The target is general transcription and DNA repair factor IIH subunit TFB5, from Heterotrichida.

Target sequence: MVKKSEGIFICCDEPIKQYLRYLDQNHKFIIRDLGEGQLFIRQDAIKSVKEWVEEYLDQQTFRKPESANNFTN

Starting nanobody, numbered sequentially along its chain, as is the target: QVQLQESGGGSVQAGGSLRLSCVASGSVGRILEFDWYRQAPGKQRELVAGITEGGRPTYGDFVKGRFTISRDNAKNTVYLQMDSLKPEDTAVYYCAAWILYVRGVAALYWGHGTQVTVSS

Predicted structure:
Amino acid sequence: MVKKSEGIFICCDEPIKQYLRYLDQNHKFIIRDLGEGQLFIRQDAIKSVKEWVEEYLDQQTFRKPESANNFTN
Amino acid sequence: QVQLQESGGGSVQAGGSLRLSCVASGSVGRILEFDWYRQAPGKQRELVAGITEGGRPTYGDFVKGRFTISRDNAKNTVYLQMDSLKPEDTAVYYCAAWILYVRGVAALYWGHGTQVTVSS
Repeated sequence: MVKKSEGIFICCDEPIKQYLRYLDQNHKFIIRDLGEGQLFIRQDAIKSVKEWVEEYLDQQTFRKPESANNFTN
Repeated sequence: QVQLQESGGGSVQAGGSLRLSCVASGSVGRILEFDWYRQAPGKQRELVAGITEGGRPTYGDFVKGRFTISRDNAKNTVYLQMDSLKPEDTAVYYCAAWILYVRGVAALYWGHGTQVTVSS
């Protein structure tokens, strides 16, 4: 289909990938899950993905550098 | 919006050299990696070379020291110096870039490709 040629490959951290897969249930933007942190998404969704990931990261207000994660919430 | 544009392709005799360039333009953020791929008619696209933000290169096995990848981060440009060219190197060469889009997410962009033709 012509729409498949309008996709974009993204690579993301595993927690972010799981969040995006959750959002895909309603927003239908993932064309293909490629495994290993990679997704092929509709190109017109890339701006929405930015906004969703930024919102996700803001909800992690106590997120610490990897070296400090041993003191988890 | 990001666009990748290759240049420097053309026709050359076996044993000759070409230098490919690819410039990323538009809303270009941090480019984590530039890659060169090639695809000959009837064959699968294959990795030729990649170079990380820090300048660490990787090469496909068929390169055997004949090609050198480099990048100029200030110009958002990657280069592929191709020496000792063989007819087997005839292909369309594509630039690709992994560009950081937001923390934890990078997106892959592709160029339009540039033809390289090596005559015996």

All structures and changes in binding described here come from computation, and none has been checked by experiment.

Trial 1. The binder's A107, in the CDR3 loop, rests against I8 on a target strand. What does the replacement A107I do?

Result: A large predicted gain, and this design becomes the running best. I107 meets the target's I46 in place of I8. Elsewhere, binder W98 picks up target Q38, while binder V105 and Y109 lose their contacts with C12 and I8, respectively. The larger branched side chain probably helps by reaching nonpolar surface that alanine cannot.

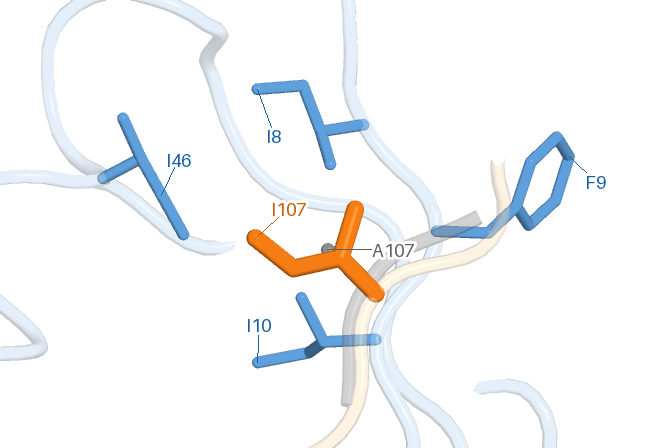
A107I near target I8, F9, I10 and I46, with the old side chain in gray, the new one in orange and target residues in blue. In every panel, a dashed line is a polar contact in that particular model; some don't hold up in repeat predictions, and the text doesn't count them.

Trial 2. Binder I107 now lies against I46, on a target helix. How does I107W fare?

Result: It is expected to reduce affinity sharply, and the running best keeps isoleucine. The variant cannot be placed on the target with confidence, so its contacts are unknown. A rigid indole ring may simply be too large for the space between strand and helix.

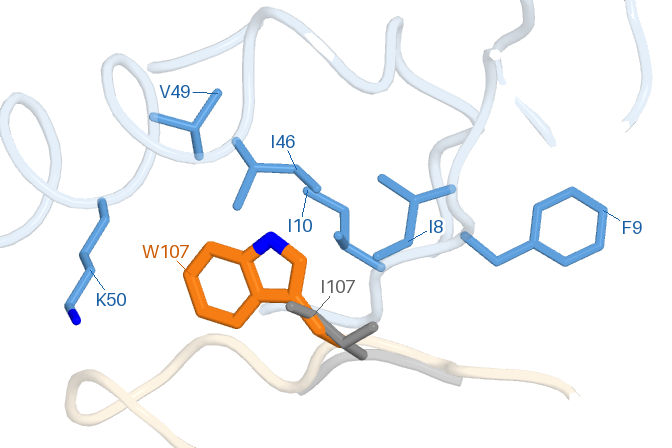
I107W with target I8, F9, I10, I46, V49 and K50.

Trial 3. G104, in the binder's CDR3, forms a backbone-to-backbone hydrogen bond with D13 in a target loop. What follows from G104F?

Result: The replacement is computed to be unfavorable, so glycine stays. F104 retains the hydrogen bond and lays its ring against target D13, I16 and L57, while binder I107 adds a contact with I8. These extra contacts do not explain the loss. Perhaps the loop needs glycine's backbone freedom here.

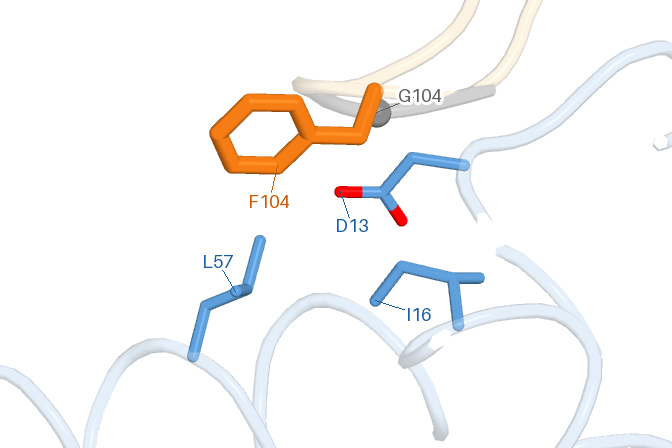
G104F beside target D13, I16 and L57.

Trial 4. The binder's CDR3 residue V102 sits against K50 and V53 on a target helix. What is the effect of V102A?

Result: A large predicted loss, with no dependable model of the complex. Alanine lacks the methyl branches with which valine covers target V53 and the hydrocarbon part of K50, and that coverage probably helps seat the loop. V102 is kept.

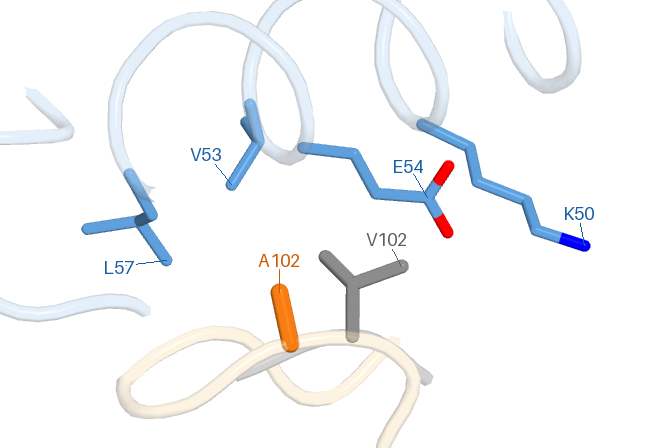
V102A alongside target K50, V53, E54 and L57.

Trial 5. R103, the next residue in the binder's CDR3, leans on L57 of the same target helix. How does R103K compare?

Result: Predicted binding is essentially unchanged, and the running best retains arginine. K103 also contacts L57. Both side chains have a long hydrocarbon stem ending in a positive charge, which suggests that arginine's particular guanidinium tip is not required.

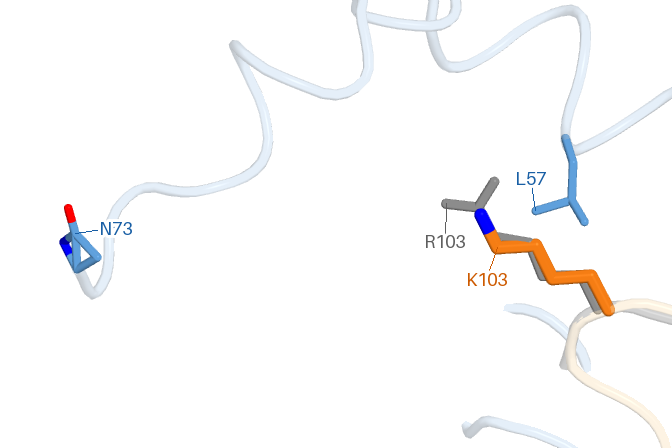
R103K with target L57 and N73.

Trial 6. In the binder's CDR3, Y101 donates a hydrogen bond to the backbone of target I46 and nestles against I46 and K50. What happens with Y101R?

Result: This is computed to be strongly unfavorable, and it is not carried forward. No trustworthy binding arrangement emerges. Arginine can donate hydrogen bonds, but it would bring a positive charge close to the target's K47 and K50, and it is probably a poor cover for nonpolar I46.

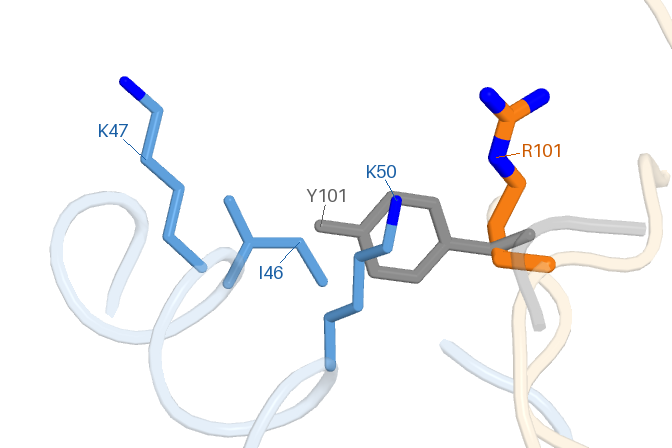
Y101R, overlaid on the earlier design's pose, with target I46, K47 and K50.

Trial 7. Binder V102 contacts the target's K50 and V53. What does V102Y bring?

Result: Affinity is expected to fall, so valine remains. Y102 keeps both contacts and extends to target E54, yet the broader coverage brings no benefit. Taken with V102A, this suggests that the site prefers a compact nonpolar side chain, larger than alanine but smaller than an aromatic ring.

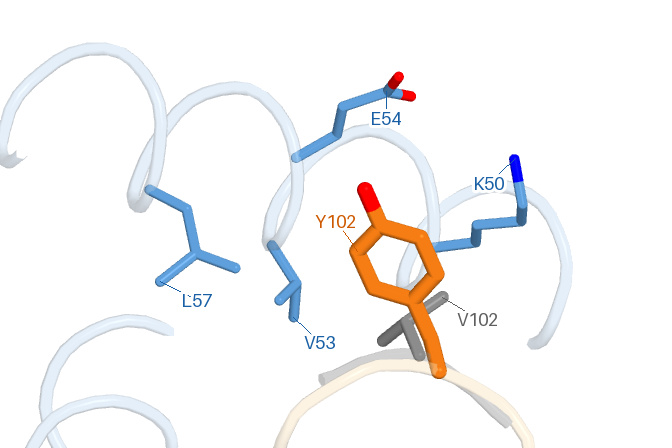
V102Y next to target K50, V53, E54 and L57.

Trial 8. The side chain of binder R103 runs along target L57. What is predicted for R103S?

Result: A large loss is predicted, and the variant has no reliable placement on the target. Serine gives up both the length and the charge that lysine preserved. Either could matter, the length for reaching L57 or the charge for complementing acidic target residues such as E54. Arginine stays.

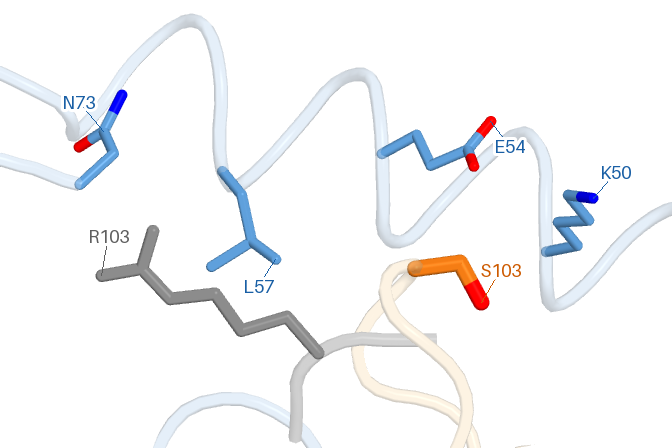
R103S, superimposed on the earlier design's pose, with target K50, E54, L57 and N73.

Trial 9. Binder Y101 touches target I46 and K50 and hydrogen-bonds to the I46 backbone. How does Y101L turn out?

Result: It is expected to enhance affinity and joins I107 in the running best. L101 contacts the same residues without the hydrogen bond. Binder I107 gains a contact with I8, and binder W98 loses the one with Q38. A good nonpolar fit against I46 and the stem of K50 appears to be worth more than tyrosine's hydroxyl group.

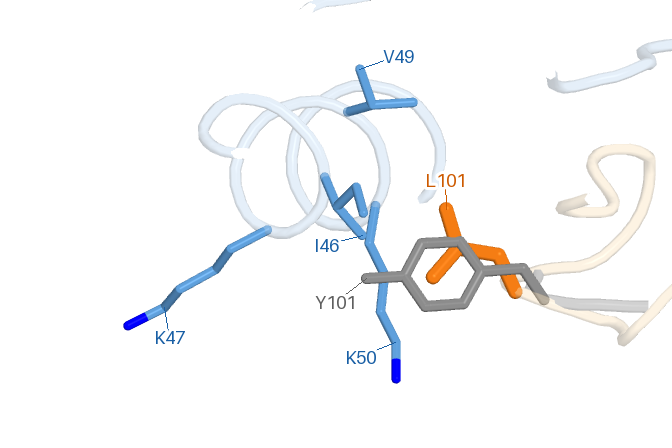
Y101L with target I46, K47, V49 and K50.

Trial 10. Binder L101 is tucked against target I46 and K50. What comes of L101F?

Result: A predicted loss, leaving leucine in place. F101 still meets I46 and K50, and binder W98 regains target Q38, so the contacts alone do not account for the drop. Since both tyrosine and phenylalanine trail leucine, a flat ring may fit this spot less well than a branched aliphatic chain.

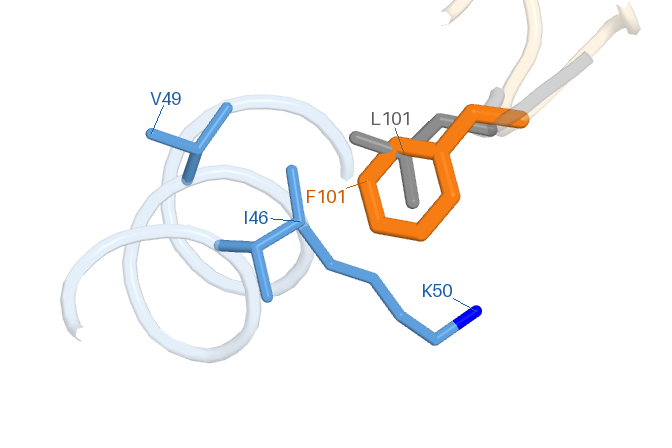
L101F beside target I46, V49 and K50.

Trial 11. With binder L101 still against target I46 and K50, how does L101Q perform?

Result: The computed effect is strongly unfavorable, and L101 is retained. Q101 leaves I46 and only grazes K50. Binder V102 gains a contact with E54, while binder V105 loses its hold on I10. Glutamine is close to leucine in size, so its polar amide is the likely mismatch with this nonpolar patch.

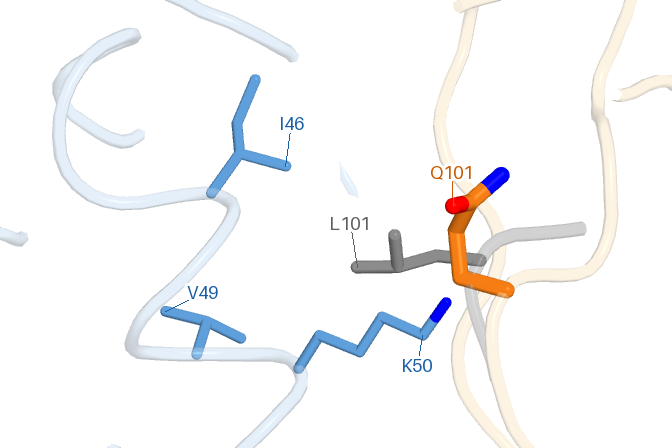
L101Q near target I46, V49 and K50.

Trial 12. In the current model, binder R103 makes only light contact with target I16, V53 and L57. What does R103N do?

Result: It is expected to reduce affinity greatly, and the complex cannot be modelled with confidence. Such light contacts do not explain so large an effect. Like serine, asparagine is short and neutral, again pointing to length, charge or both. The running best keeps R103.

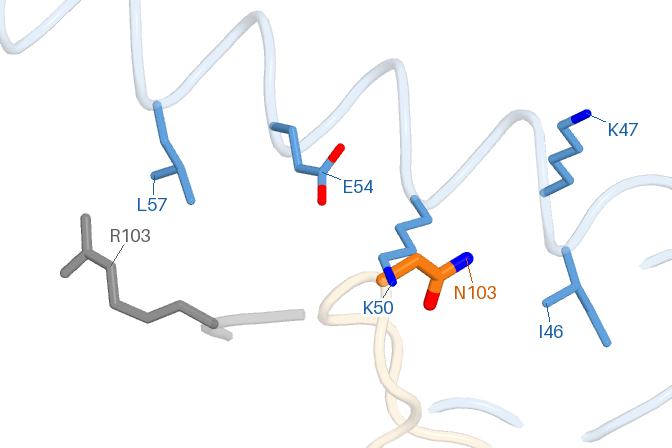
R103N, laid over the earlier design's pose, with target I46, K47, K50, E54 and L57.

Trial 13. Binder L101 covers target I46 and K50. What changes with its isomer, in the replacement L101I?

Result: Isoleucine is computed to be unfavorable and is not adopted. I101 merely brushes I46 and K50, although binder V102 picks up E54. Isoleucine branches closer to the backbone than leucine does, which probably puts less of its bulk against the helix. Shape seems to matter here as well as hydrophobicity.

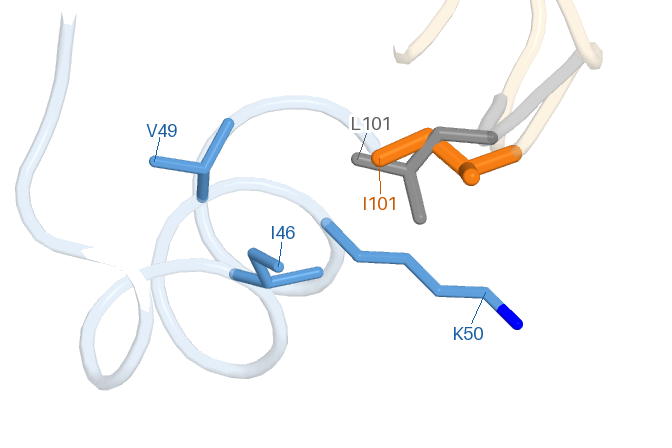
L101I with target I46, V49 and K50.

Trial 14. Y109, toward the end of the binder's CDR3, is only loosely in touch with target I8. What is the outcome of Y109I?

Result: No appreciable change is predicted, and tyrosine stays. I109 has the same faint contact with I8, while binder I107 trades target I46 for I10. Position 109 probably lies at the edge of the interface, where these side chains contribute about equally little.

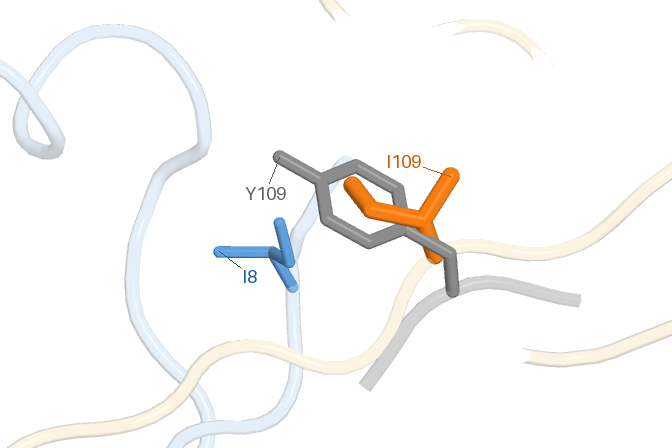
Y109I next to target I8.

Trial 15. E33, in the binder's CDR1, has no consistent contact with the target, while binder I107 touches target I8 and I46. What do E33R and I107A do together?

Result: The pair gives a predicted gain and enters the running best alongside L101. R33 has no consistent target contact either, and A107, the starting residue, keeps I8 but lets go of I46. The contacts do not explain the improvement. Reversing the charge at 33 might alter long-range electrostatics or the support for CDR3, and L101 might have lessened the need for isoleucine at 107. Neither replacement is tried alone in this background, so neither can be given the credit.

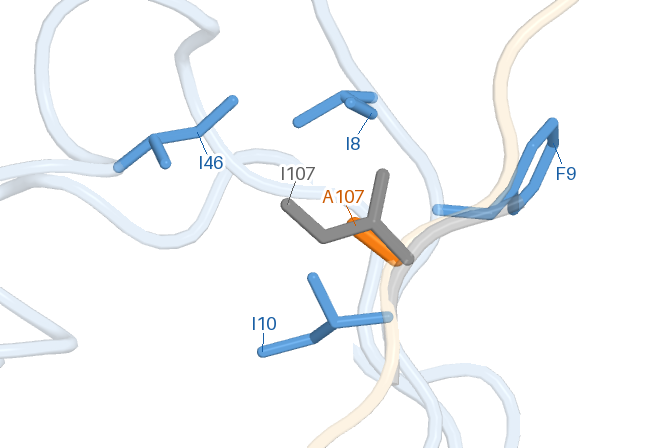
I107A with target I8, F9, I10 and I46.

Trial 16. Binder R103 rests on target L57 in a design that now carries R33, L101 and A107. How does R103S fare in this setting?

Result: Once more a large loss is predicted, with no credible model of the bound pair, and R103 is kept. The added arginine at 33 does not compensate, which suggests that what R103 supplies is local and goes beyond the binder's overall charge.

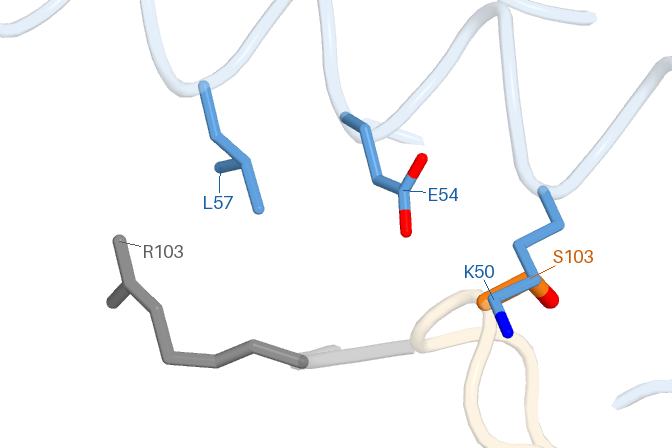
R103S, placed on the earlier design's pose, with target K50, E54 and L57.

Trial 17. In the binder's CDR3, W98 lies across I10 and C11 of a target strand, and R103 meets target L57. What is the combined effect of W98Y and R103Y?

Result: Together they are expected to reduce affinity, and neither is carried forward. Y98 loses I10 and only skims C11, Y103 maintains contact with L57, and binder L101 loses K50. The smaller ring at 98, the missing charge at 103, or both could be responsible, and this trial cannot separate them.

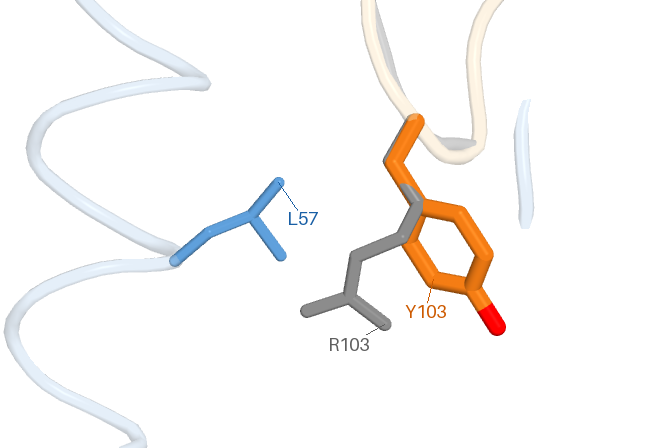
R103Y beside target L57.

Trial 18. Binder L101 sits against target I46 and K50. What results from L101S?

Result: Serine is computed to be highly unfavorable, so leucine remains. The variant's position on the target is too uncertain to describe. A small polar side chain would presumably leave I46 and the stem of K50 uncovered, in keeping with the poor showing of glutamine and arginine here.

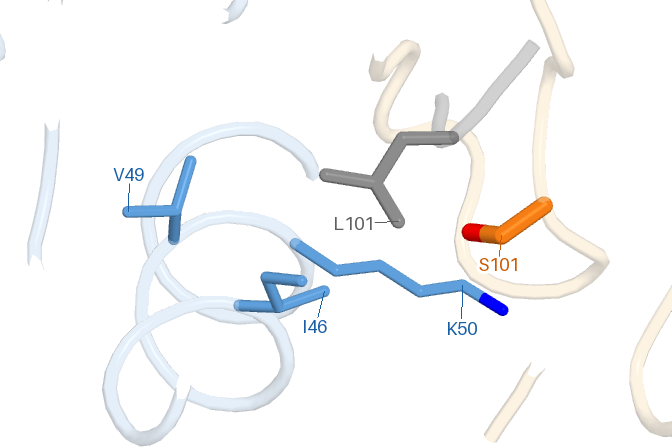
L101S, overlaid on the earlier design's pose, with target I46, V49 and K50.

The best design overall comes from trial 15. It differs from the start by E33R and Y101L, has a confidently modelled interface, and shows a large predicted gain over the starting nanobody.

Final sequence: QVQLQESGGGSVQAGGSLRLSCVASGSVGRILRFDWYRQAPGKQRELVAGITEGGRPTYGDFVKGRFTISRDNAKNTVYLQMDSLKPEDTAVYYCAAWILLVRGVAALYWGHGTQVTVSS

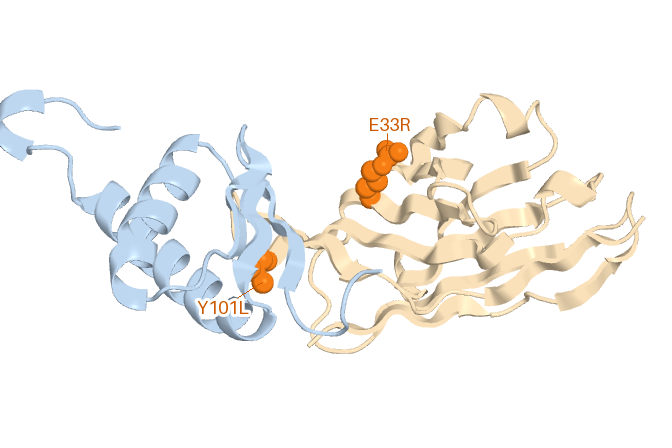
The whole final complex, with the target in pale blue, the binder in pale orange and the side chains that differ from the start as orange spheres.

For this target, the predictions favor a CDR3 that pairs with a strand while covering the neighboring helix. The backbones of binder G104, A106 and L108 hydrogen-bond to those of target D13, C11 and F9, respectively. Around them, binder W98 covers I10 and C11, V105 sits among I10, C12, I16 and V53, and L108 rests on F9. V105, A106 and L108 are never varied, and W98 changes only as part of a pair, so their importance is inferred mainly from the structure.

Along the helix, the predictions favor leucine at binder position 101 against target I46 and K50, compact valine at 102 against K50 and V53, and a long, positively charged arginine or lysine at 103 beside L57. Glycine is preferred to phenylalanine at 104. Position 107 accommodates alanine or isoleucine depending on the rest of the design, 109 accepts tyrosine or isoleucine, and R33 is supported only in combination with A107.

The largest predicted losses, and so the main things to avoid, come from glutamine, serine or arginine at 101, alanine at 102, short neutral side chains at 103 and tryptophan at 107. Aromatic rings at 102 and 104 are also disfavored even though they touch more of the target, so a close fit appears to count for more than added contact.